Researcher: The target is small ribosomal subunit protein uS9c from Euglena, with this sequence: MKLNSIEVIGKRKSSIAKIILFLPKDGGGEILINGEKAFNYLQNNLRTLKVVCSPFELLNINNYKVHAYVKGGGLSGQADAIKLAISKSLSVFIEKEDKKKLKVNGFLTRNSLCKERRKYGLKKARKAPQFSKR

The starting minibinder is: GIDAYFEKFKRELRAIPGISDANYNADVSLFAEIIAEFRREGGDEEEFLREFKRQAESVLSFLRQ

Structure prediction before any mutation:
Amino acid sequence: MKLNSIEVIGKRKSSIAKIILFLPKDGGGEILINGEKAFNYLQNNLRTLKVVCSPFELLNINNYKVHAYVKGGGLSGQADAIKLAISKSLSVFIEKEDKKKLKVNGFLTRNSLCKERRKYGLKKARKAPQFSKR
Amino acid sequence: GIDAYFEKFKRELRAIPGISDANYNADVSLFAEIIAEFRREGGDEEEFLREFKRQAESVLSFLRQ
């Protein structure tokens, strides 16, 4: 049986975040960043805190625990990286309609520009049958 | 099993250079809750431990960077 938790990496500019998201059956929401409560880590900045919490607010999910480990960049880029990681992790657990809400609001990409070329480091092309798909 | 691996995980996490007490306690508490929920719900212990190890090792690997 799969766990009710998952680890995901999010990146934004020079910030990298790895999160563990756990969705317990009961309980209220809590986000820790580098061992501190998110509000304290983000220097009591409510706008930045709302960025981090926005995927949960969009989907009206209250039973979550997130531990984020962040490196690099400033607090704004770090919050964006965490938001991306939370959105990706939630997409594993939620229904198709809620996943569409994340996608339509841009929570799953950072502007859709990087969506592409993926997979190849080299331009080899043409893929060998796999077009990467990802 | 699960308890033996969790003790190993706690030792390895504590040994990471520069880890704060707050970060250590937060991680131990989170993974302990994950174990507790699995035990309440039941399930395939071998499959749980395999995935639990994968997630825990991913955390250790990231923190060692």

Modeller: All structures and binding effects here come from computation rather than measurement.

Researcher: What do Phe62Asn and Leu63Asn do in the binder's third helix?

Modeller: They are predicted to weaken binding greatly. Phe62 lies against the target's Ile16, Lys18, Tyr69 and Lys71, and Leu63 also meets Tyr69. The variant has no reliable docked position, probably because small, polar asparagines cannot cover this strand surface. The starting design remains the reference.

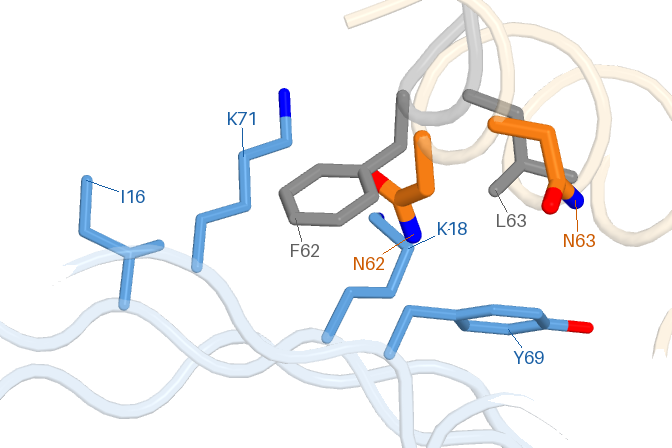
Phe62Asn and Leu63Asn overlaid on the earlier pose near target Ile16, Lys18, Tyr69 and Lys71, with old side chains gray, new ones orange and target residues blue. The close-ups each come from a single predicted structure, whose polar contacts are dashed; the text follows the consensus of the predictions, so the two can differ.

Researcher: And Ala26His with Glu37Ser, in the second helix?

Modeller: Predicted binding is weaker. Histidine reaches the target's Leu32 and hydrogen-bonds to its Gly35 backbone, while serine keeps glutamate's contact with target Phe22 but loses the hydrogen bond to Asn4. Either change could be responsible, and neither is kept.

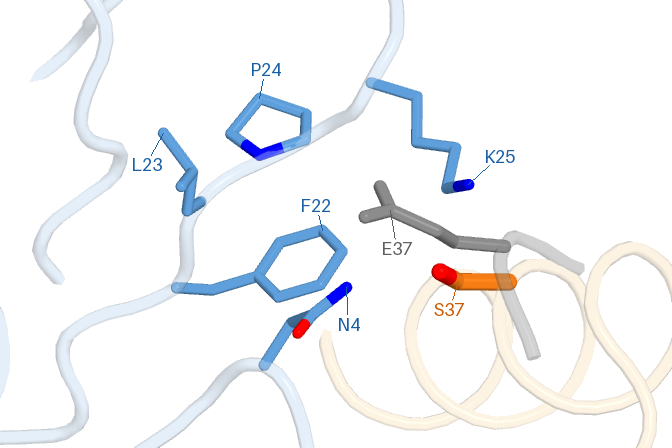
Glu37Ser beside target Asn4, Phe22, Pro24 and Lys25.

Researcher: What about Leu30Phe and Phe62Trp?

Modeller: This pair is predicted to boost binding and becomes the reference. In the second helix, Phe30 retains leucine's contacts with target Ile20, Phe22 and His67 and adds Lys65 and Val66. Trp62 covers the same target residues as phenylalanine, plus Val70. Broader rings plausibly bury more of the strands, though their contributions cannot be separated.

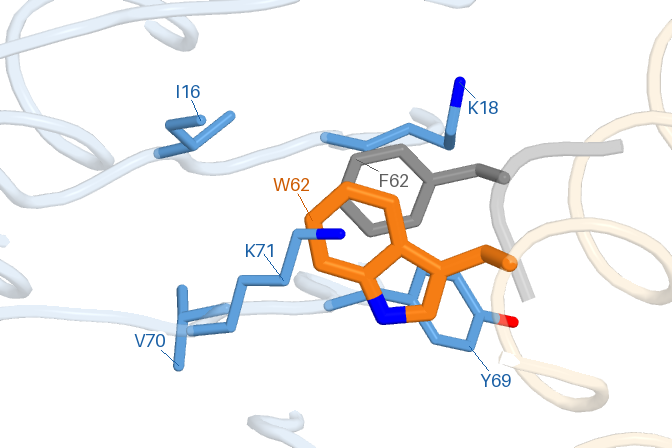
Phe62Trp against target Ile16, Lys18, Tyr69, Val70 and Lys71.

Researcher: How does Glu37Ser fare alongside Ser61Ala?

Modeller: The variant is expected to be a stronger binder, so both changes carry forward. In the preceding model, Glu37 touches target Pro24 and hydrogen-bonds to the Lys25 backbone; serine rests on Phe22 instead. Binder position 61 has no consistent target contact either way, although alanine generally favors a helix. The contacts offer no clear explanation.

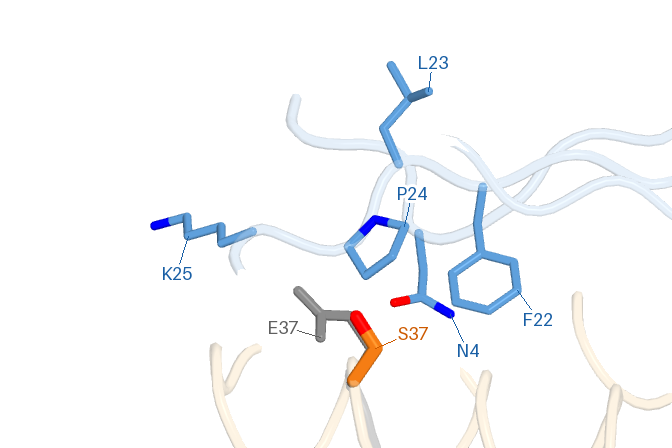
Glu37Ser near target Asn4, Phe22, Pro24 and Lys25.

Researcher: What happens with Ala22Thr and Phe48Ala?

Modeller: Together they are computed to be unfavorable, and the reference stands. Binder position 22 only grazes target Gly35 with either side chain. In the third helix, Phe48 leans on target Asn4, whereas alanine touches Leu3. Removing the ring may cost packing there or within the binder.

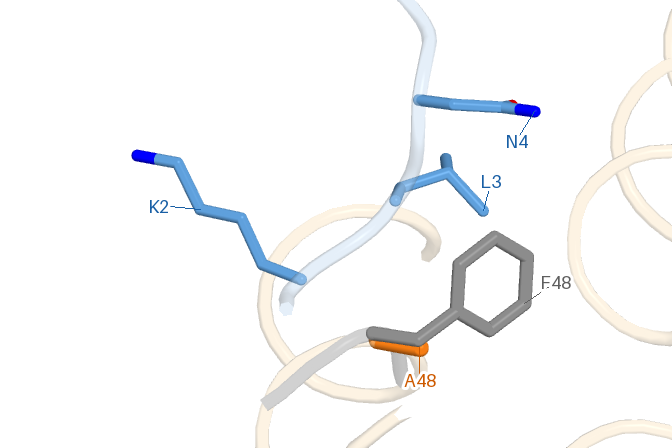
Phe48Ala beside target Lys2, Leu3 and Asn4.

Researcher: Glu33Thr with Val59Ala?

Modeller: Predicted binding is much weaker, so neither stays. In the second helix, threonine gives up Glu33's contact with target Phe22 and its salt bridge to Lys65. In the third, Val59 sits against target Ile20 and Tyr69, which alanine scarcely reaches. That may leave a gap in the hydrophobic packing, but both losses come together.

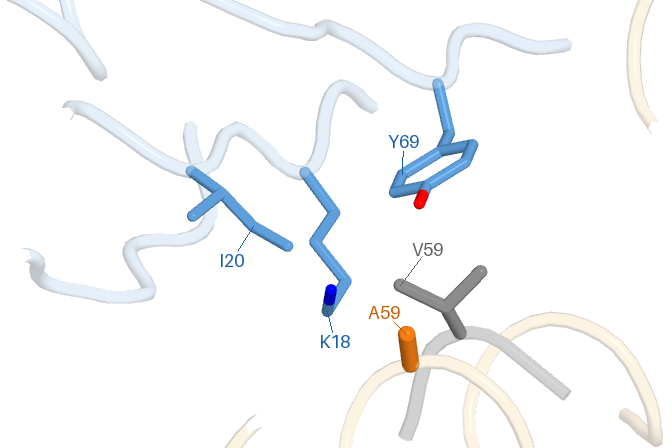
Val59Ala facing target Lys18, Ile20 and Tyr69.

Researcher: And Glu33Lys with Ser37Thr?

Modeller: These are predicted to diminish binding sharply and are dropped. Both original residues touch target Phe22, and Glu33 pairs with Lys65. A lysine there might repel Lys65, but with no dependable pose for the variant, that is only an inference.

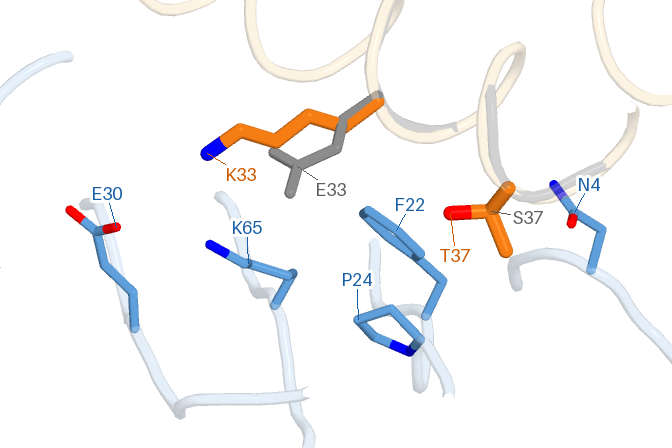
Glu33Lys and Ser37Thr overlaid on the earlier pose near target Asn4, Phe22, Pro24 and Lys65.

Researcher: What do Phe30Leu and Glu33Asp give?

Modeller: The result is expected to be a weaker binder, leaving the reference unchanged. Aspartate preserves both the contact with target Phe22 and the Lys65 salt bridge, while leucine no longer reaches target Val66. This suggests the ring matters, though the shorter acid could also contribute.

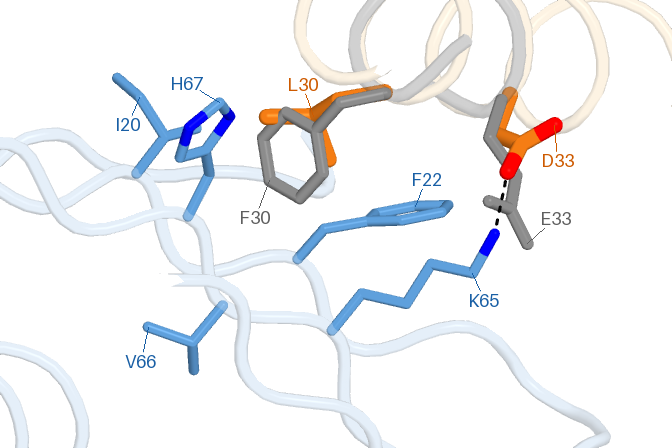
Phe30Leu and Glu33Asp against target Ile20, Phe22, Lys65, Val66 and His67.

Researcher: How about Ser37Glu and Glu41Lys?

Modeller: Predicted binding is essentially unchanged, and the reference is retained. Glu37 keeps serine's contact with target Phe22, adds Pro24 and hydrogen-bonds to the Lys25 backbone. Further along the helix, position 41 trades contact with target Lys25 for a hydrogen bond to Asn4. Either this edge is tolerant or the effects cancel.

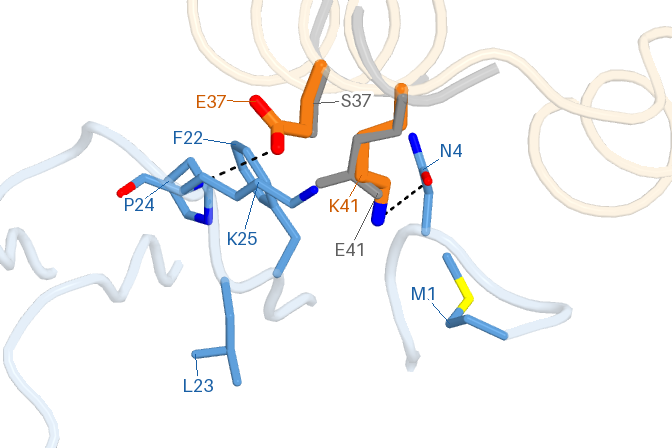
Ser37Glu and Glu41Lys near target Asn4, Phe22, Pro24 and Lys25.

Researcher: Asn23Leu together with Phe30Met?

Modeller: That combination is predicted to weaken binding and is set aside. Early in the second helix, leucine touches target Gly35 but cannot replace asparagine's hydrogen bond to its backbone. Methionine loses the ring's contacts with target Lys65 and Val66, and the binder's Asp27 loses its hydrogen bond to His67. A flexible chain may fill this site less well.

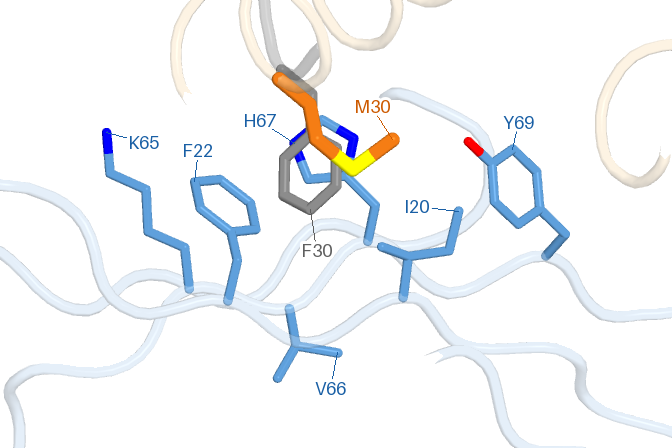
Phe30Met among target Ile20, Phe22, Lys65, Val66 and His67.

Researcher: What is the effect of Asn23Gln and Glu33Ala?

Modeller: They are predicted to strengthen binding, making this the reference. Gln23 loses the hydrogen bond to target Gly35 and merely brushes that loop, His67 and Tyr69. Ala33 gives up the salt bridge to target Lys65 and hardly meets Phe22. The contacts don't explain the gain, though both new residues suit helices. Neither polar link appears essential, so the missing salt bridge alone is unlikely to explain the Glu33Thr variant.

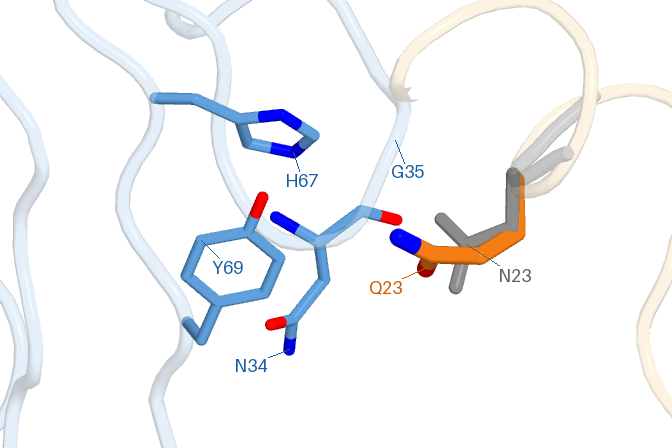
Asn23Gln near target Asn34, Gly35, His67 and Tyr69.

Researcher: And Ala33Val with Val59Met?

Modeller: The pair is computed to be unfavorable and is not adopted. Valine makes fuller contact with target Phe22, and Met59 touches Ile20 as well as Tyr69. However, the binder's Ile34, Ser37 and Phe48 each lose contact with a target neighbor, so the extra bulk may disturb the fit.

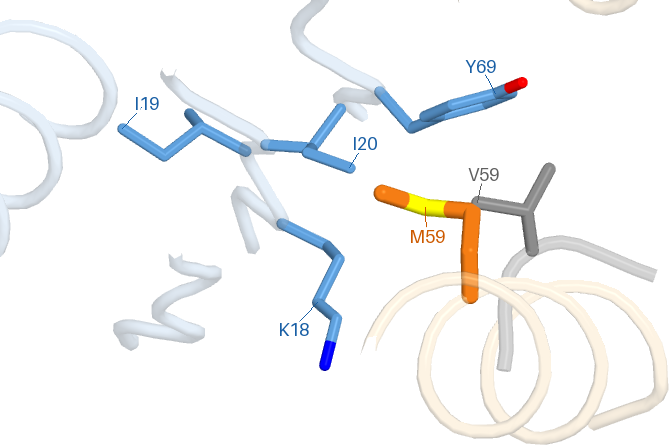
Val59Met facing target Lys18, Ile20 and Tyr69.

Researcher: What about Ile34Leu and Glu41Ile, both in the second helix?

Modeller: They are predicted to diminish binding, so the reference holds. Leu34 still touches target Ser5 and Phe22, but the backbone hydrogen bond to Asn4 disappears. Ile41 stays against target Lys25 without the salt bridge that Glu41 makes to Lys2 in this reference. Either loss might matter.

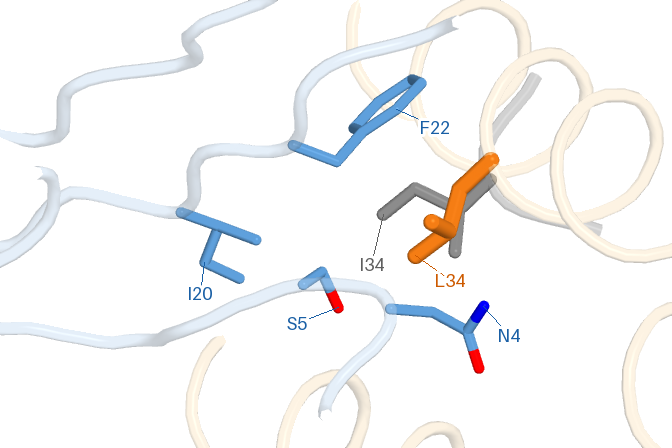
Ile34Leu beside target Asn4, Ser5, Ile20 and Phe22.

Researcher: Phe30Met with Ser58His?

Modeller: Predicted binding is weaker, and both are discarded. Methionine keeps target Ile20 and Lys65 but loses Phe22, Val66 and His67. In the third helix, Ser58 hydrogen-bonds to target Glu7 and Lys18, while histidine makes only glancing contact, perhaps being too large to take its place.

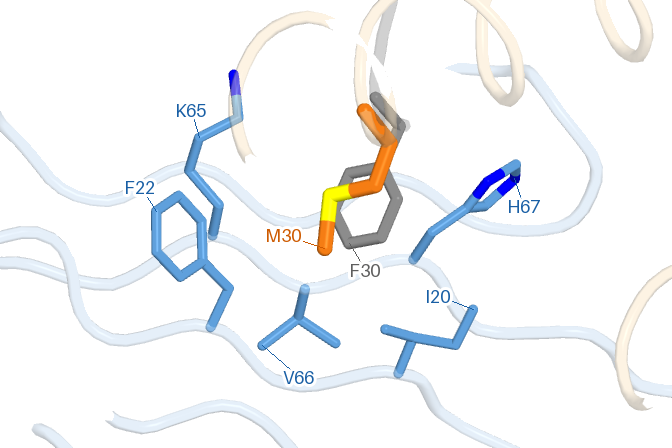
Phe30Met near target Ile20, Phe22, Lys65, Val66 and His67.

Researcher: How do Gln23Arg and Ala26Gly turn out?

Modeller: This variant is expected to be a far weaker binder and goes no further. Arginine reaches target Asn34 more fully than glutamine does, but glycine loses alanine's contact with Gly35. Glycine may also loosen the helix, and added positive charge may suit this lysine-rich target poorly.

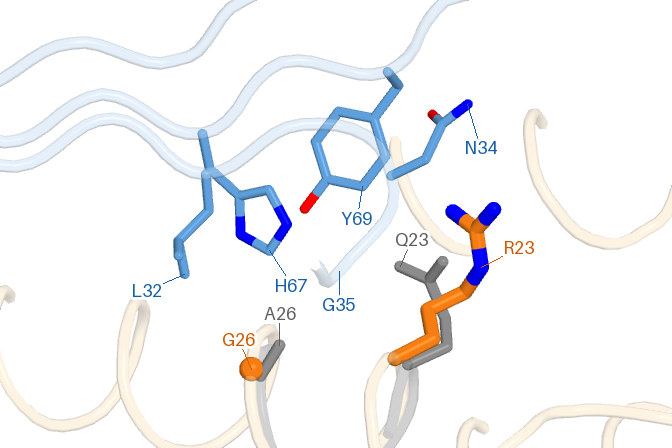
Gln23Arg and Ala26Gly near target Leu32, Asn34, Gly35, His67 and Tyr69.

Researcher: And Gln55Ile with Trp62Arg?

Modeller: They are computed to be highly unfavorable, so the reference stays. In the third helix, Gln55 hydrogen-bonds to the side chain and backbone of target Ser5, which isoleucine's side chain cannot do. Arginine replaces the broad ring with a positive charge near target Lys18 and Lys71. Both are plausible causes, but the variant yields no trustworthy pose.

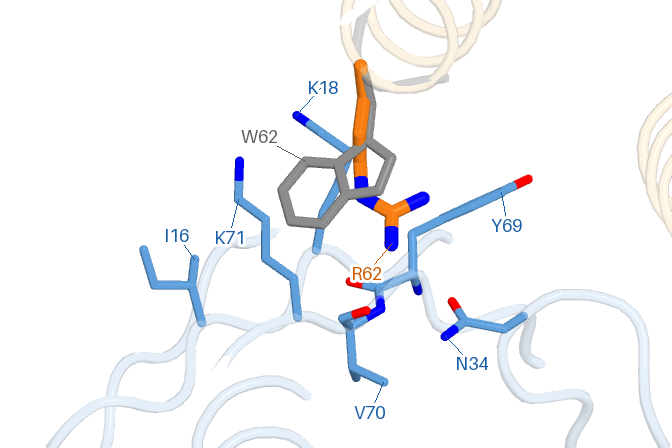
Trp62Arg overlaid on the earlier pose near target Ile16, Lys18, Tyr69 and Lys71.

Researcher: Which design comes out best overall?

Modeller: The one carrying Asn23Gln, Leu30Phe, Glu33Ala, Glu37Ser, Ser61Ala and Phe62Trp. Its predicted binding is much stronger than the starting design's, and its interface is modelled with confidence. Its sequence is: GIDAYFEKFKRELRAIPGISDAQYNADVSFFAAIIASFRREGGDEEEFLREFKRQAESVLAWLRQ

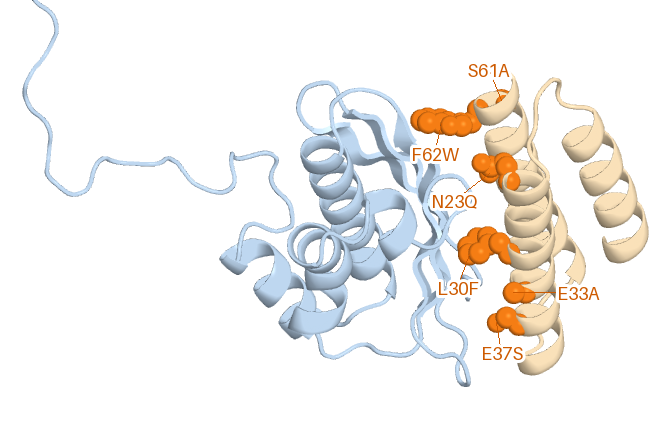
The final complex, with the target pale blue, the binder pale orange and side chains that differ from the start as orange spheres.

Researcher: What does this target want from a binder?

Modeller: The predictions favor large aromatic side chains on its strands: Phe30 over target Ile20, Phe22 and Lys65 through His67, and Trp62 over Ile16, Lys18 and Tyr69 through Lys71. Around these, they favor the binder's hydrophobic Ile34, Phe48 and Val59, and small residues at 26, 33 and 37, although 37 may tolerate glutamate.

The favored design also uses polar partners: binder Asp27 for target His67 and Tyr69, Gln55 for Ser5, Ser58 for Glu7 and Lys18, and Arg54 for Glu7. The predictions disfavor replacing either aromatic anchor with a nonaromatic residue, shrinking or enlarging Val59, placing glycine at 26, and putting positive charge at 23, 33 or 62. Because every change comes paired with another, these preferences for individual positions remain inferences.